# Replacements in a minibinder against an Oryzihumus universal stress protein

The target was a universal stress protein family protein from Oryzihumus.

Target sequence: MTTSHTPTAPSLPVLAGVVSREDPVAVARVAAQEAARRGCGLRFLQVVPPGTTPEERAEADELTFDAALRALHGRSRVSFTFETVAGDPASVLVDRSGAASLLVVGADVPHGGPAVARWCREHAACEVLTVGGEPIP

Starting binder: MDEEIKELFEEVYEEYSKEYGDDIKEMLLKPRLSPKGKRYFARIILKNGEIIDVYLIPKKYLEQ

The predicted pose of the binder on its target:
């Protein structure tokens, strides 16, 4: 008899993709929940626009770092890192998805703005979970 | 300098040197002041001009 609790294969970390100036709280919370459920690490990656000033970068880092710590409250066994990179969000996230088991990003806004989540769903090397947006029927 | 911060920086240095290899131009240990105190991060400068900031997180923050 070989079937009881089937372990999932060890997996790469969950990657939480946060575009600066977006509210990071929901992405951080969902990503932390998924990392805990999967028993894997969690990588927060904040992408700031290339022209972001040092002051804007520091403000964005503080906000996202605080959201990450709050999302991990009660989950002290989840290993995590927090990175900030300047660049095009869609390109950076797709490039990093090759080292992740799940990419968690915020949903696209309806009008204007880059379609980061759509681009990730079309091009990422791993599963993509979007947070916020369309209601579930 | 805090010994834990030096150890964390060395861990990042080893991990990112393995992943990025010859693409790394420079790695710097940088402080940043915030309302909640001094934070430290590793600034990794790639030869193509990309900059990756990796925050060093002492164990006390993970045990909150």
């Amino acid at each position: 008899m070989t079937t009881s609790h089937t372990p999932t294969a060890p997996s790469l970390p969950v990657l939480a993709g946060v575009v600066s100036r977006e509210d990071p709280v929901a992405v951080a919370r969902v990503a932390a929940q998924e990392a805990a459920r999967r028993g894997c690490g969690l990588r927060f990656l904040q992408v700031v626009p290339p022209g972001t000033t040092p002051e804007e970068r520091a403000e964005a880092d503080e906000l996202t770092f605080d959201a990450a710590l709050r999302a991990l409250h009660g989950r002290s066994r989840v290993s995590f890192t927090f990175e900030t990179v300047a660049g095009d969000p869609a390109s950076v996230l797709v490039d990093r998805s090759g080292a992740a088991s799940l990419l968690v990003v915020g949903a696209d806004v309806p009008h204007g703005g880059p379609a980061v989540a759509r681009w990730c769903r079309e091009h990422a090397a791993c599963e993509v979970l979007t947070v916020g947006g369309e209601p579930i029927p | 300098m805090d010994e834990e911060i030096k150890e964390l920086f060395e861990e990042v240095y080893e991990e990112y040197s393995k992943e990025y290899g010859d693409d790394i131009k420079e790695m710097l240990l940088k402080p940043r002041l915030s309302p909640k105190g001094k934070r430290y991060f590793a600034r990794i400068i790639l030869k193509n001009g990309e900059i990756i900031d990796v925050y060093l997180i002492p164990k006390k923050y993970l045990e909150q």

All structures, and every verdict on whether binding rose, fell or held steady, were computed rather than measured.

## Round 1: R39->P/D53->E

Binder R39 formed a salt bridge with target E62 and rested against F65. Binder D53, on strand 3, paired with target R57 and hydrogen-bonded to T84, backbone to backbone. Predicted binding was reduced, and the starting design remained the parent, the best design so far. No reliable complex emerged. Proline lacks a backbone NH and may have disrupted strand 2, though either replacement could have been responsible.

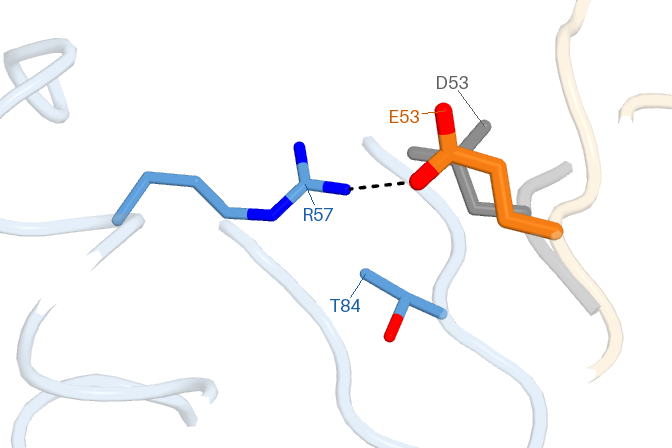
D53->E beside target R57 and T84, with the old side chain gray, the new one orange and target residues blue. Throughout, dashed lines are the polar contacts of just the one model drawn; the text counts only contacts that most of the models share.

## Round 2: Y20->H/I57->Y

Binder Y20 grazed target R96, while binder I57 lay against target F65 and F80. Predicted binding was essentially unchanged, so the parent stayed. H20 found no lasting partner. Y57 kept both phenylalanine contacts and hydrogen-bonded to the target's F80 backbone, suggesting room for a larger residue.

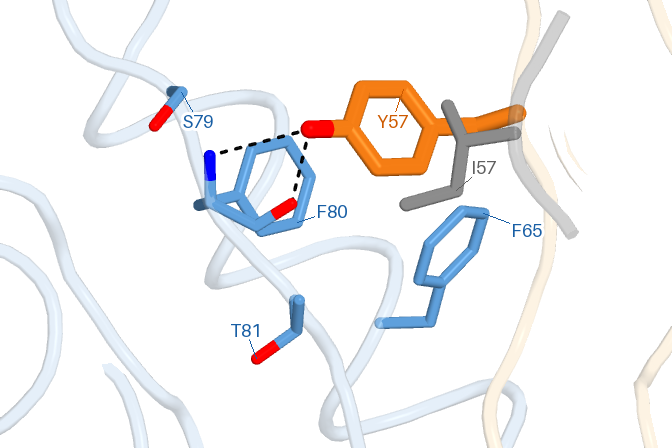
I57->Y beside target F65, S79, F80 and T81.

## Round 3: E15->Q/Y20->F

In binder helix 1, E15 had no stable contact and Y20 only brushed target R96. The pair was predicted to be harmless but was not kept. Q15 lightly touched target R43 and T81, and F20 made no persistent contact. Both positions seemed peripheral in this parent.

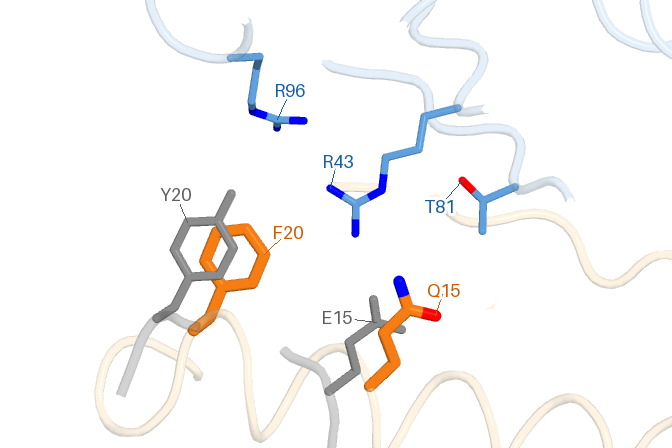
E15->Q/Y20->F with target R43, T81 and R96.

## Round 4: S34->Y/I57->V

Binder loop residue S34 scarcely reached target E62, and I57 sat against target F65 and F80. The variant was predicted to bind more tightly and became the parent. Y34 lay across target A58, D61 and E62 and hydrogen-bonded to D61, while V57 retained both phenylalanines. Covering the target helix with a ring probably supplied the gain, although that replacement was not tested alone.

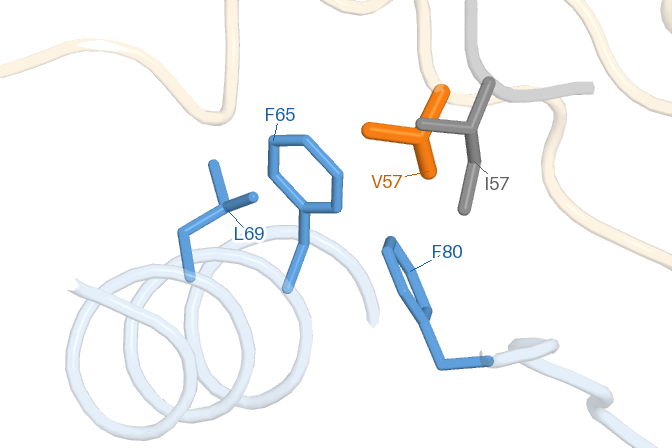
I57->V near target F65, L69 and F80.

## Round 5: Y55->M/P58->L

Binder Y55 touched target F65 and F82 and shared backbone hydrogen bonding with F82; binder P58 had no regular partner. Predicted binding improved, and both replacements were carried forward. M55 made the same contacts and L58 added none, so the contacts left the gain unexplained.

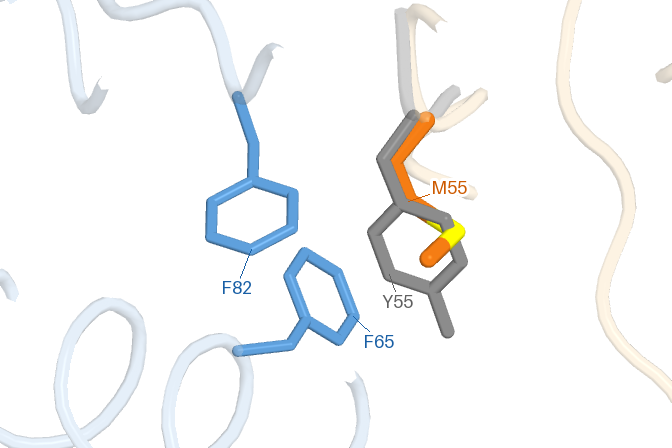
Y55->M against target F65 and F82.

## Round 6: D53->S/V57->I

Binder D53 held its salt bridge to target R57 and its backbone bond to T84, and binder V57 touched target F65 and F80. This was a better predicted binder and became the parent. S53 kept the backbone bond without the salt bridge, and I57 kept both aromatic neighbours. Binder P35 now met target A58, and binder R43 no longer sat near the like-charged target R57. Less repulsion and fuller packing may have outweighed the lost ion pair.

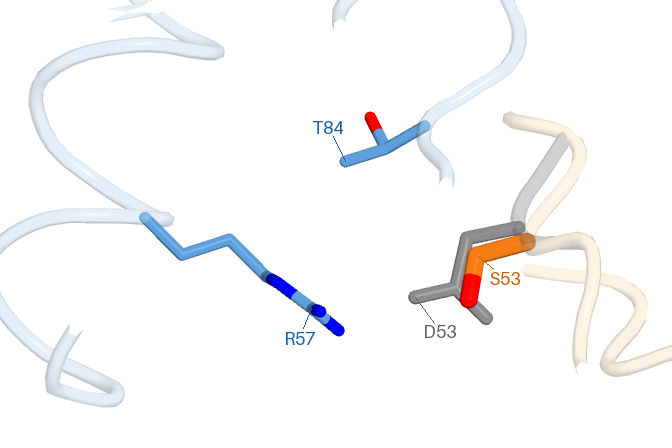
D53->S beside target R57 and T84.

## Round 7: Y34->T/R39->F

Binder Y34 covered target A58, D61 and E62, while binder R39 paired with target E62 and leaned on F65. The replacements were expected to hurt badly and were dropped. The binder could not be placed with confidence. Threonine has little of tyrosine's reach and phenylalanine has no charge, so two holds on the target helix were plausibly lost together.

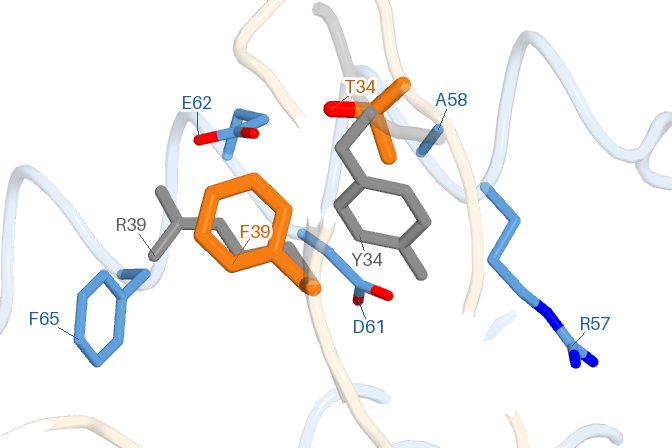
Y34->T/R39->F laid onto the parent's pose, with target R57, A58, D61, E62 and F65.

## Round 8: K36->F/I57->V

Binder K36 formed a salt bridge with target D66 and engaged E62 through packing and a backbone hydrogen bond. Binder I57 contacted target F65 and F80. Predicted binding was greatly reduced, and the parent stood. No dependable pose was found. Since V57 had been tolerated earlier, losing lysine beside an acidic surface was the likelier cause.

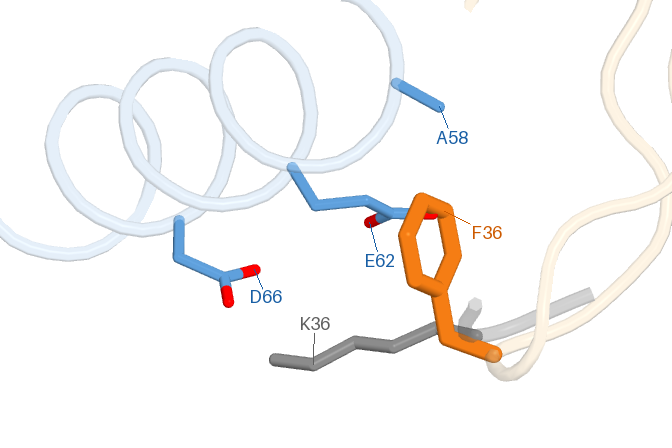
K36->F laid onto the parent's pose, near target A58, E62 and D66.

## Round 9: Y34->N/P35->K

Binder Y34 spanned target A58, D61 and E62, and its neighbour P35 also touched A58 and E62. The result, a much poorer predicted binder, was discarded. N34 only skimmed target E62, K35 had no settled contact, and binder K36 lost its hold on E62. The loop appeared to work as a unit, perhaps shaped by the rigid proline.

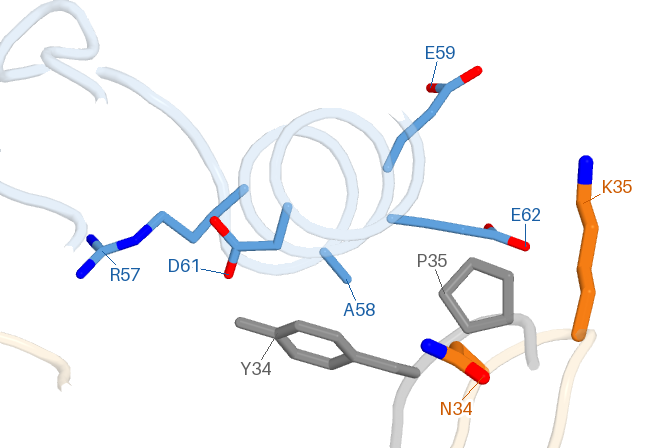
Y34->N/P35->K facing target R57, A58, E59, D61 and E62.

## Round 10: Y34->S/M55->Y

These reversions removed binder Y34 from target A58, D61 and E62, and binder M55 from target F65 and F82. The variant was predicted to bind more weakly and was not kept. Y55 added contacts with target D61 and T84, but S34 hardly touched E62, and binder P35 and K36 lost contacts too. The additions along the strand apparently could not compensate for a loosened loop.

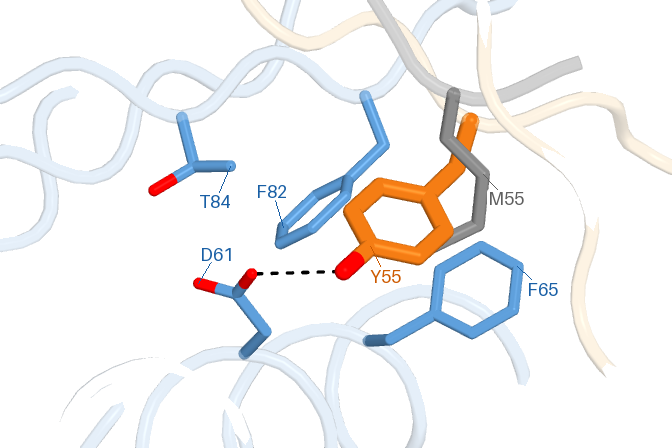
M55->Y among target D61, F65, F82 and T84.

## Round 11: S53->K/V54->K

Binder S53 paired its backbone with target T84, and binder V54 lightly brushed target F82 and E83. The two lysines were predicted to be very harmful, leaving the parent in place. There was no trustworthy complex to inspect. K53 may have repelled target R57, and two long, charged side chains may have disturbed the strand pairing.

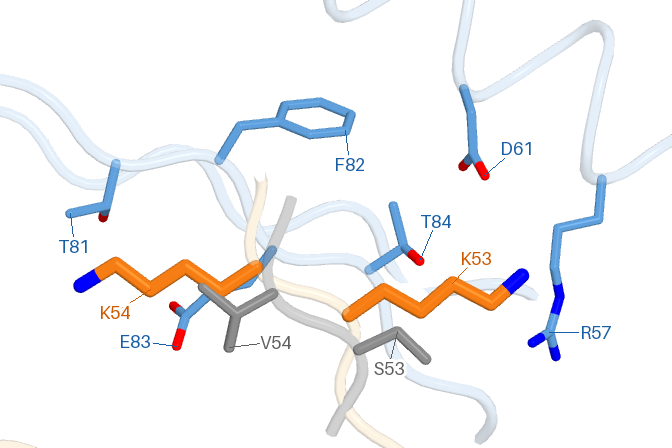
S53->K/V54->K with target R57, D61 and T81 through T84.

## Round 12: Y20->F/E50->M

In this parent, binder Y20 hydrogen-bonded to target R96, while binder E50 lacked a consistent partner. The replacements were expected to help, and both were adopted. F20 rested against target R96, M50 reached target V85 and R96, and binder E19 gained a salt bridge to R96. The nonpolar pair probably suited valine and the hydrocarbon stem of arginine. F20 had brought no evident gain in round 3, hinting at M50 or the combination.

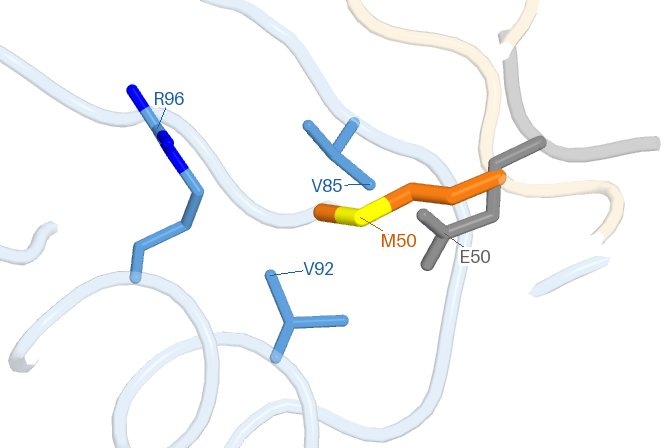
E50->M near target V85, V92 and R96.

## Round 13: Y16->E/S53->Q

Binder Y16 lay against target E83 and hydrogen-bonded to it. Binder S53 now bonded to target R57 as well as the T84 backbone. Predicted binding was sharply reduced, so neither replacement survived. The pose was uncertain, but E16 would likely have repelled target E83, and glutamine may have been too long for serine's place.

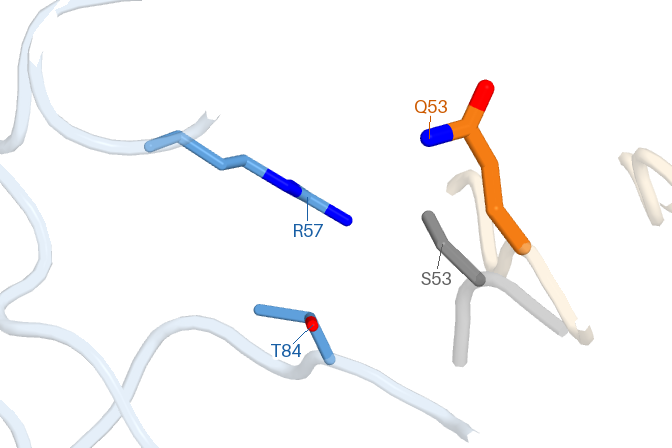
S53->Q beside target R57 and T84.

## Round 14: Y34->F/S53->N

Both replacements removed a hydroxyl: binder Y34 had hydrogen-bonded to target D61, and binder S53 to target R57. This was a poorer predicted binder, and the parent was retained. F34 preserved the ring's packing and N53 bonded to the target's T84 backbone, but the bonds to D61 and R57 disappeared, as did a salt bridge from binder E15 to target R43. One or both hydroxyls therefore seemed useful.

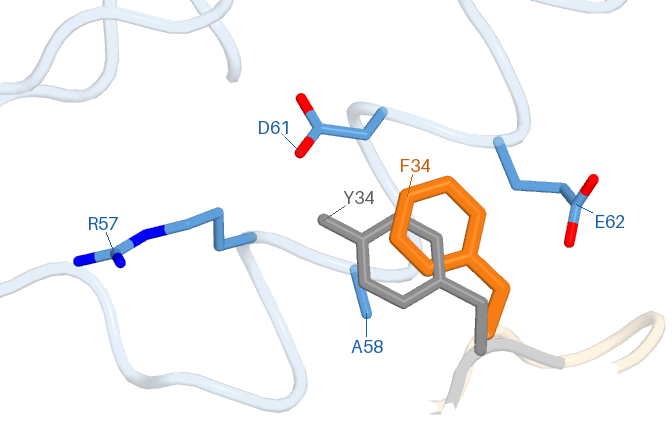
Y34->F facing target R57, A58, D61 and E62.

## Round 15: F20->E/M50->E

Binder F20 and M50 both leaned on target R96, with M50 also touching target V85. The variant was predicted to bind far more weakly and was set aside. Neither glutamate held a contact, despite the nearby arginine. This patch seemed to reward nonpolar cover over opposite charge at these positions.

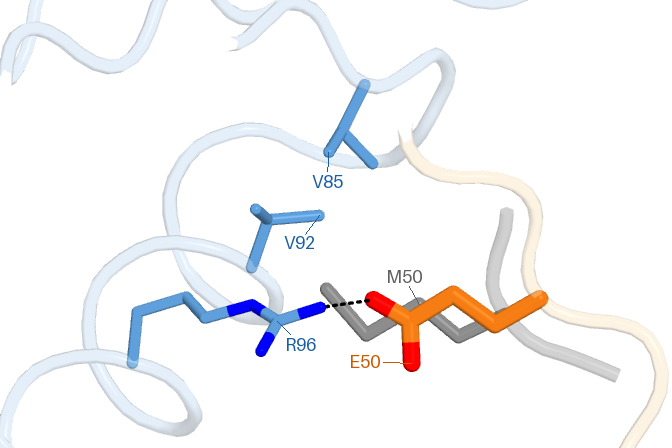
M50->E near target V85, V92 and R96.

## Round 16: K36->L/I52->G

Binder K36 engaged target E62 and D66, and binder I52 nestled against target E83, V85 and R96. The pair was expected to hurt severely and was rejected. No convincing arrangement emerged. Leucine cannot form a salt bridge, and glycine removes packing and tends to destabilize strands, so either could have contributed.

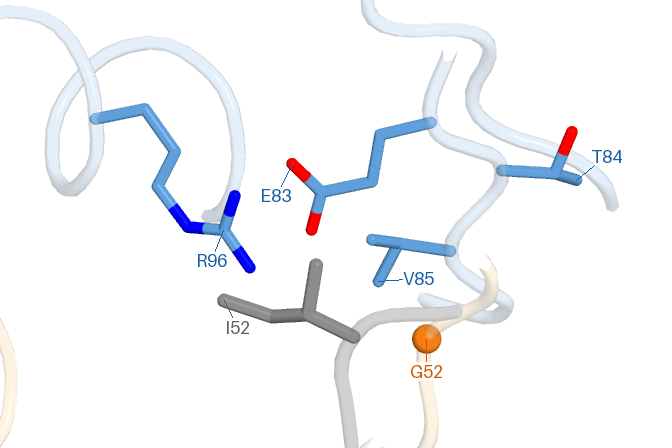
I52->G beside target E83, T84, V85 and R96.

## The resulting design

The best design came from round 12 and was predicted to bind far more tightly than the start, with a confidently modelled interface. It carried Y20->F/S34->Y/E50->M/D53->S/Y55->M/P58->L.

Final binder: MDEEIKELFEEVYEEYSKEFGDDIKEMLLKPRLYPKGKRYFARIILKNGMIISVMLILKKYLEQ

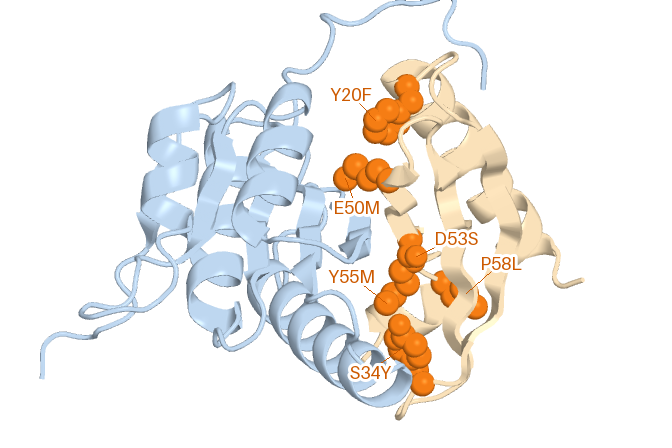
The final complex, with the target pale blue, the binder pale orange and side chains that differ from the start as orange spheres.

## What this target wanted from a binder

The predictions favored a binder strand paired through positions 53 and 55 with the backbone of target T84 and F82. Small, polar serine suited position 53. Hydrophobic binder residues M55, I57, Y61 and L62 covered target F65, F80 and F82, with some latitude at 57. Binder F20, M50 and I52 made a second nonpolar patch around target V85 and R96.

Against the acidic target helix bearing D61, E62 and D66, the predictions favored binder tyrosine at 34, proline at 35 and positive side chains at 36 and 39. In binder helix 1, Y16 met target E83, and acidic residues at 15 and 19 paired with target arginines.

Changes to avoid in the binder included shrinking 34, removing the charge at 36 or 39, enlarging 53, placing glycine at 52, and putting glutamate at 16, 20 or 50. Because replacements always came in pairs, each single-position preference remained an inference.